The target is a TonB-dependent receptor-like protein.

Target sequence: MKKILLILIVAMMAGCTSNRYLLTDNNKNNKYLVNRINELKKEGKITDKPLLMVDDSVISPESLKAYPLPLSSTDIAQIDFLPKNSEKAINIYGEKGKNGVVTILTKKHQAYLQQKAIQPQPKGKVLYLVDGLQMTLDNLKKIDKNSIESISVITDKNSIRKYTSGDYNQAVMIKLKKGRAN

Starting binder sequence: MDRRRPPPIREVTDPELREVLTRLLEPVFEGETAAGRRVRYFLVEHIDDDGRRQWVLLRVVDE

Co-folded model of the target and the binder:
């Protein structure tokens, strides 16, 4: 009884996802992604149809049916997820995000991101604005995060000049929520 | 937000911006690098070097 039940459970899990998320490896590592997705499903974090992304590209469910991903386990730097029914996932990805989101960062793309990173700035070269008013970093850190509607980051010097005559390399603009009475 | 294109990822290595993001925003999602370092992603609007305004996911790795 117990061994028969275990065999049935394993067979059902293998049949559900084994072909959809295979990688190109010639060994057991071709199931690296399958195993990760099955674990997230078992934990209730995602459904059996999460939105799958590789770097900045959405991978369609139709592509997953036709072909293994053109990706080996050794190409992967990181796998991240958003839970199913996440408000932020739905806001960013719409209905496609309701099943959860699984994102793959490749090693090649990670190196590209490092080259293009927003880098440390010399002291005094970052402008901080709250609703258009300049603020010190120390005072900016005191803002209640629940009062913040959004943050904008500006790395284009010409765009920064729209807000100041000073010489800055970056600006961080905070927009506060409106109409909140407390 | 334009849902036709998912927001691209941009790395943040500026420790001052990292502190601002982690202090003032909730991450959209979190993960770990292969080395076990915590990774957080923050949704912000970015005006890039070409003056283009778009929503991005700022990727922050703990030191």
């Amino acid at each position: 009884m117990k061994k028969i039940l275990l065999i049935l459970i394993v067979a059902m899990m293998a049949g559900c996802t084994s072909n959809r998320y295979l990688l190109t490896d010639n060994n057991k590592n071709n199931k690296y992604l399958v195993n990760r997705i099955n674990e997230l499903k078992k934990e209730g974090k995602i459904t059996d149809k999460p939105l799958l992304m590789v770097d900045d590209s959405v991978i369609s469910p139709e592509s997953l049916k036709a072909y293994p991903l053109p990706l080996s386990s050794t190409d992967i730097a990181q796998i991240d997820f958003l839970p199913k029914n996440s408000e932020k996932a739905i806001n960013i990805y719409g209905e496609k995000g309701k099943n959860g989101v699984v994102t793959i960062l490749t090693k090649k793309h990670q190196a590209y991101l490092q080259q293009k990173a927003i880098q440390p700035q010399p002291k005094g070269k970052v402008l901080y604005l709250v609703d258009g008013l300049q603020m010190t970093l120390d005072n900016l850190k005191k803002i209640d995060k629940n009062s913040i509607e959004s943050i904008s980051v500006i790395t284009d010097k010409n765009s920064i000049r729209k807000y100041t005559s000073g010489d800055y390399n970056q600006a961080v603009m905070i927009k506060l929520k409106k109409g909140r009475a407390n | 937000m334009d849902r036709r294109r998912p927001p691209p990822i941009r790395e943040v290595t500026d420790p001052e911006l990292r502190e601002v993001l982690t202090r003032l925003l909730e991450p959209v999602f979190e993960g770990e690098t292969a080395a076990g370092r915590r990774v957080r992603y923050f949704l912000v609007e970015h005006i890039d070097d070409d003056g283009r305004r778009q929503w991005v996911l700022l990727r922050v790795v703990d030191e």

However plausible, the structures and binding effects described here were computed, not measured.

The first round changed D to N at position 14 of the binder, and predicted binding was much weaker. In its loop, D14 had made a backbone hydrogen bond with target I118 and rested against Q119 and P120. N14 kept only the Q119 contact, and the binder's T13 also lost its bonds to I118, suggesting that the loop had shifted. The starting design remained the template, the basis for the next mutation.

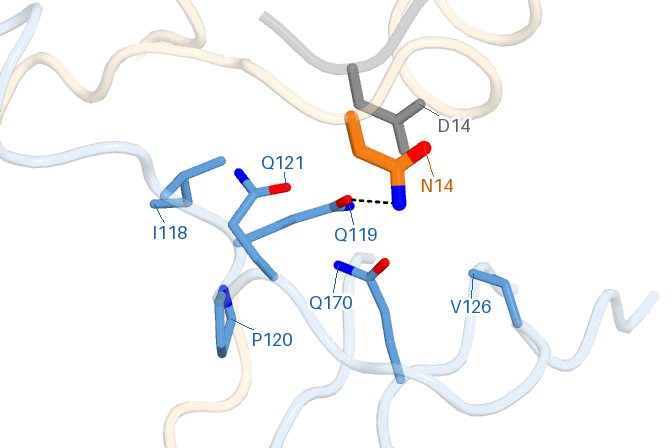
D to N at position 14, with the old side chain gray, the new one orange and target residues, including I118, Q119 and P120, blue. The close-ups each come from a single predicted structure, whose polar contacts are dashed; the description keeps to bonds found in a majority of the models.

Next, L to I at position 17 was predicted to strengthen binding. This helix residue traded target I118 for V126 and V172 while keeping V153. Isoleucine branches closer to the backbone than leucine, a shape that may suit this valine-rich patch. The variant became the template.

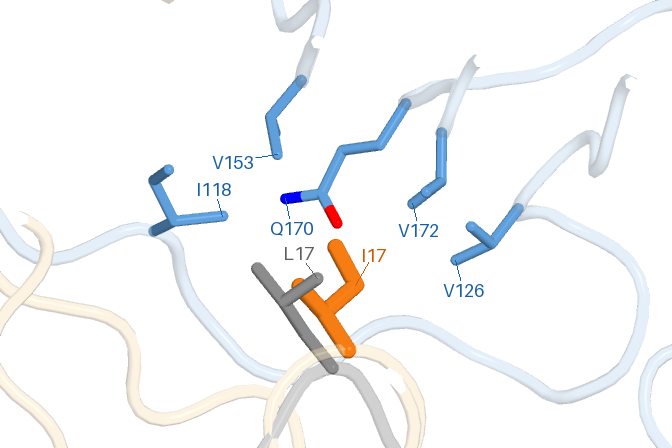
L to I at position 17, with target I118, V126, V153 and V172.

With F to E at position 29 and V to A at position 39, computed binding went down sharply. The F29 ring had lain against target D80, F81, L82 and T103, whereas glutamate reached only F81. On the next strand, A39 lost a marginal contact with target Q78. Replacing a ring with an acid near D80 was the likelier cost, though neither mutation was tested alone.

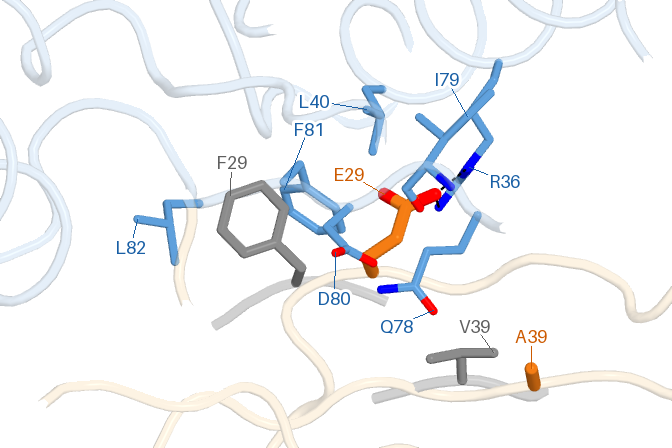
F to E at position 29 and V to A at position 39, with target Q78, D80, F81 and L82.

R to V at position 10 left predicted binding about the same. This strand arginine had only grazed target D56 and L113. Valine gained contact with target I118, but losses elsewhere, including binder E45's hydrogen bond to target S152, may have offset it. The template kept R10.

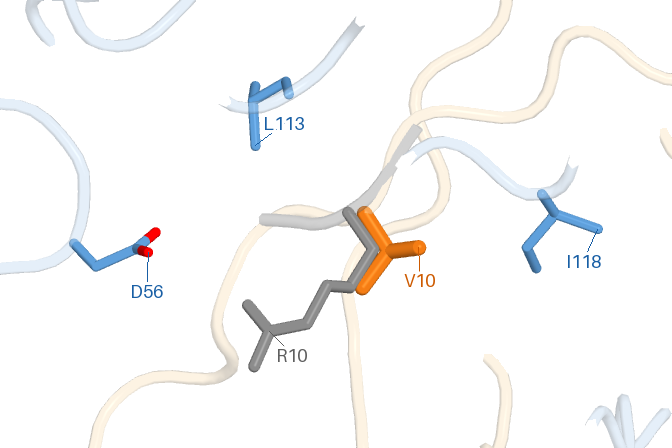
R to V at position 10, with target D56, L113 and I118.

In round five, R to Y at position 23 made little difference to computed binding. Both side chains leaned from the helix onto target K141. Tyrosine removed a close pairing of positive charges, but that apparently brought no net benefit, and R23 stayed.

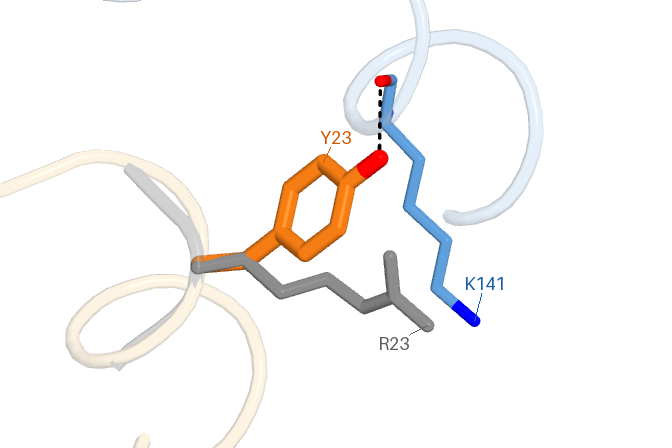
R to Y at position 23, with target K141.

R to Y at position 59 was predicted to impair binding severely. From the last strand, arginine had hydrogen-bonded to target Q78 and touched L105, while tyrosine found no lasting partner. This site may need arginine's flexible reach and hydrogen-bond donors.

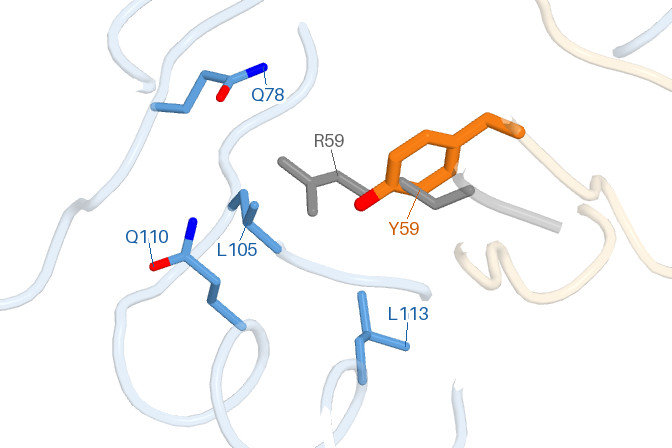
R to Y at position 59, with target Q78 and L105.

Round seven combined R to E at position 3 with I to T at position 17 and was predicted to destabilize the complex greatly. In the template, R3 had hydrogen-bonded to target I90 and N91, and I17 had sat among the target's valines. Reversing a charge and making a hydrophobic contact polar could each have hurt, but the variant could not be placed reliably, so its contacts were unknown.

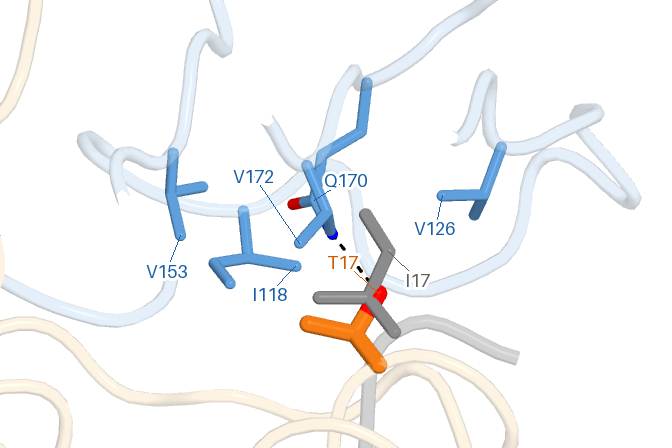
I to T at position 17, with target V126, V153 and V172.

After Y to F at position 41, predicted binding was far weaker. The strand tyrosine had hydrogen-bonded to target D80, and phenylalanine made no persistent contact. Because the two differ only by a hydroxyl, that group probably mattered in this template.

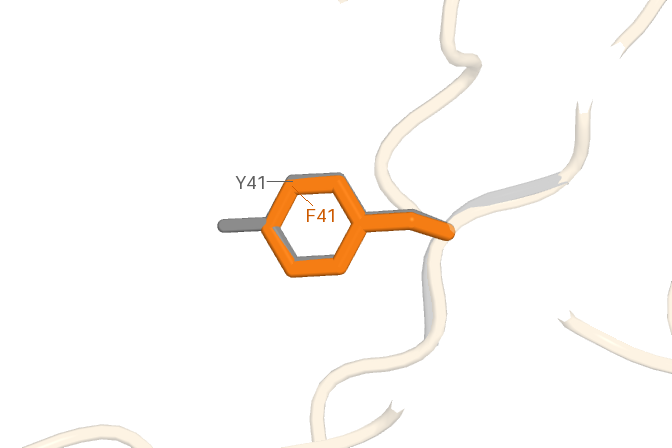
Y to F at position 41, with the old binder laid onto the new pose and no target residue close enough to draw.

Together, M to D at position 1 and D to P at position 48 were predicted to weaken binding substantially. The binder's first residue lost its hydrophobic contact with target I92. Position 48 stayed peripheral, but neighboring D49 lost its hydrogen bond to target T155 and approached the like-charged D156. Proline may have distorted the strand's end, though the two effects could not be separated.

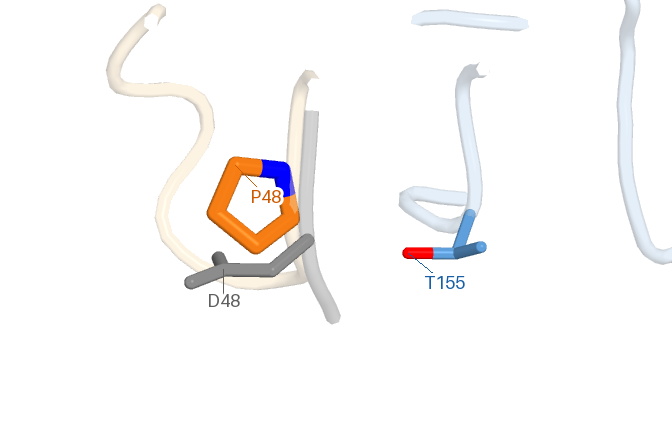
D to P at position 48, with target T155.

Round ten paired T to N at position 13 with D to N at position 14, and computed binding went up. Both loop residues kept backbone hydrogen bonds with target I118, and N13 added contact with P120. N14 bonded to target Q170 and the Q119 backbone instead of the Q121 backbone. The same mutation at position 14 had been strongly unfavorable in round one, so its effect apparently depended on binder N13, I17 or both. Both asparagines joined I17 in the template.

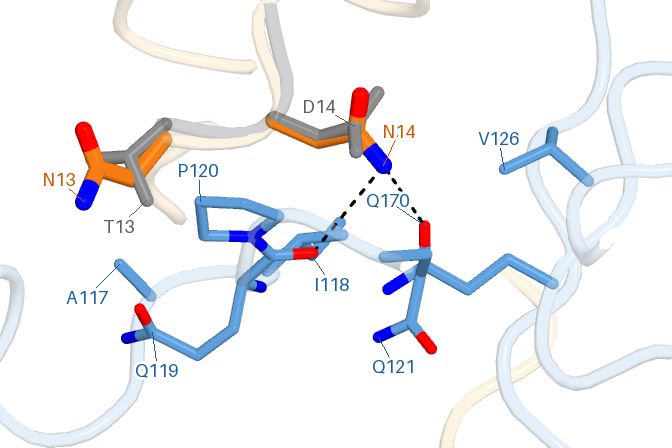
T to N at position 13 and D to N at position 14, with target I118, Q119, P120 and Q170.

E to S at position 16, with E to M at position 32, was predicted to impair binding greatly. From the helix, E16 had hydrogen-bonded to target Y128 and pressed against L137, and serine seemed too short to do either well. Position 32 made only glancing contacts before and after. Binder N14 also lost its bonds to target I118 and Q119.

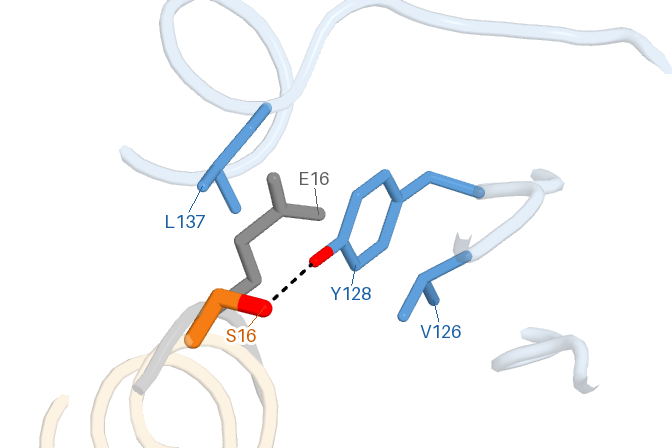
E to S at position 16, with target Y128 and L137.

P to I at position 6 gave weaker predicted binding. The loop proline had nestled against target M53, V58 and Y93, and isoleucine lost V58. Hydrophobicity alone seemed insufficient here, perhaps because proline's ring also holds the loop in shape.

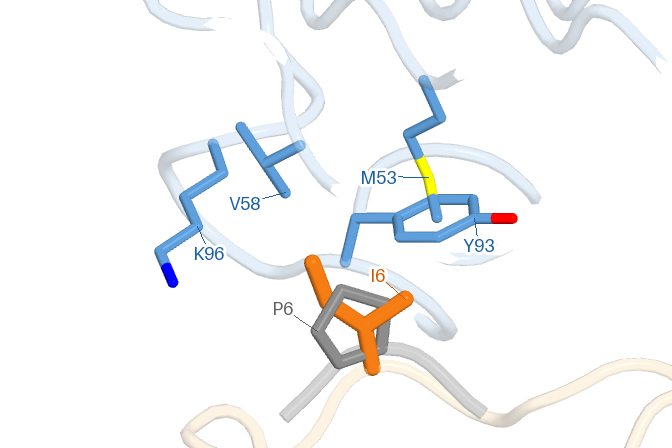
P to I at position 6, with target M53, V58 and Y93.

When R to L at position 3 accompanied N to D at position 14, computed binding went down steeply. Position 3 switched from target N91 to I92. D14 returned to the target's Q121 backbone, giving up the bonds to Q119 and Q170. This fitted a role for asparagine's amide, which can donate hydrogen bonds, although L3 may have shared the blame.

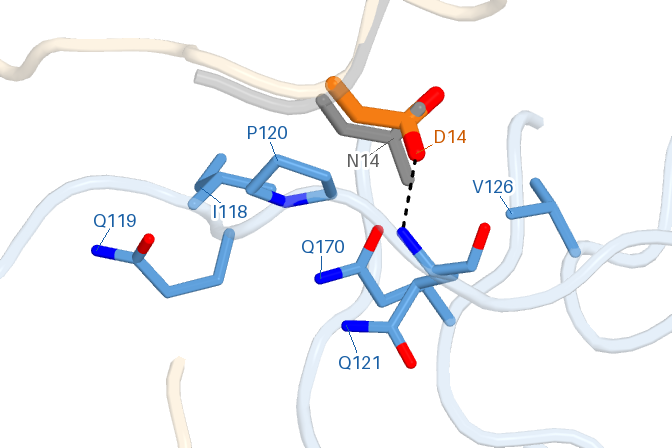
N to D at position 14, with target Q119, Q121 and Q170.

I to L at position 17 plus D to Q at position 49 was predicted to destabilize the complex markedly. Leucine kept target V153 but lost V172, consistent with round two. In its loop, the longer Q49 failed to reproduce aspartate's hydrogen bond to target T155. Either loss could have contributed.

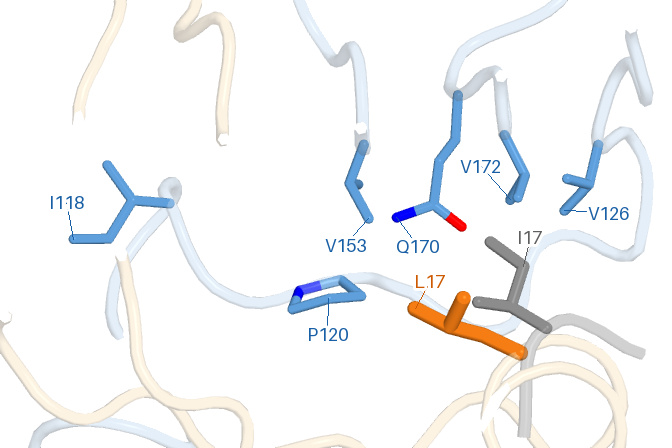
I to L at position 17, with target V153 and V172.

For E to D at position 11 with E to A at position 16, predicted binding was much weaker. D11 preserved the strand's contacts with target L113, A117 and I118, whereas A16 lost the Y128 hydrogen bond and the L137 contact. Suspicion again fell on shortening E16, although it was never mutated alone.

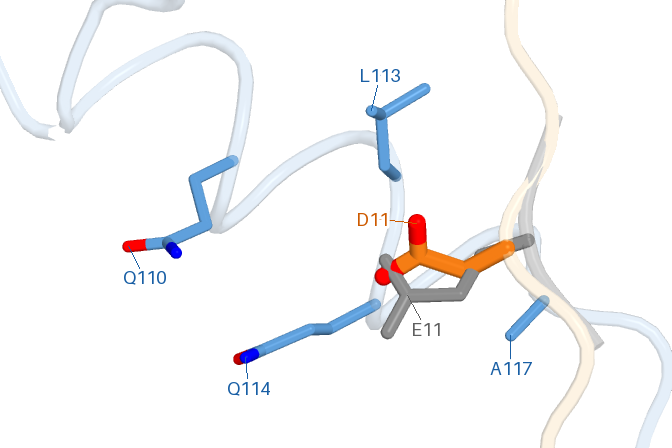
E to D at position 11, with target L113 and A117.

L to A at position 25 and L to S at position 43 were jointly predicted to weaken binding considerably. The leucines had touched target I151 and I92, respectively. A25 instead made a backbone hydrogen bond to target K145, S43 had no steady partner, and binder I9 lost target D56 and L113. The new polar contacts apparently could not replace the lost hydrophobic ones.

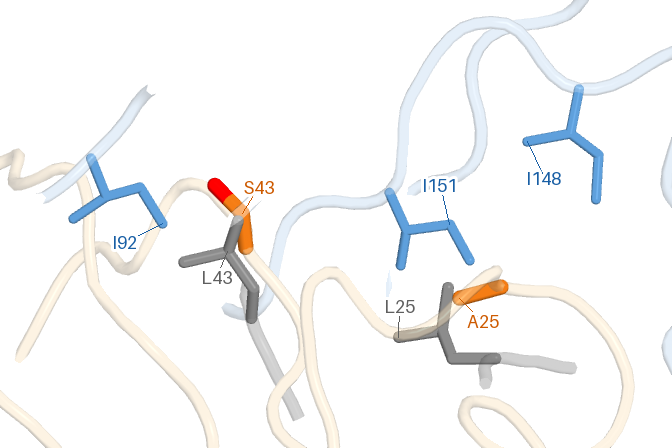
L to A at position 25 and L to S at position 43, with target I92, I148 and I151.

The best design was the template from round ten, carrying T to N at position 13, D to N at position 14 and L to I at position 17. Its predicted binding was far stronger than the starting design's, and its interface was modelled with confidence.

Final binder sequence: MDRRRPPPIREVNNPEIREVLTRLLEPVFEGETAAGRRVRYFLVEHIDDDGRRQWVLLRVVDE

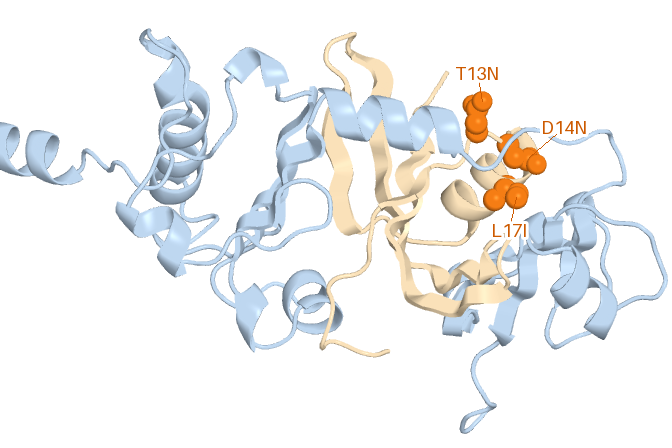
The final complex, with the target pale blue, the binder pale orange and side chains that differ from the start as orange spheres.

Overall, the predictions favored a binder whose backbone paired with target I118 through positions 11, 13 and 14, and with target I151, V153 and T155 through positions 45 and 47. Among nonpolar side chains, they favored isoleucine at 17 for the target's valine patch and proline at 6. Paired mutations also pointed, less surely, to an aromatic ring at 29 and leucines at 25 and 43.

Among polar residues, they favored arginine at 59 for target Q78, asparagines at 13 and 14 together alongside I17, and probably glutamate at 16 for target Y128 and aspartate at 49 for target T155. Tyrosine was preferred to phenylalanine at 41, although its bond to target D80 was absent from the final model. Positions 10 and 23 tolerated the substitutions tried. The changes to avoid, by these predictions, were shrinking hydrophobic contacts or making them polar, and removing side-chain groups that hydrogen-bonded to the target.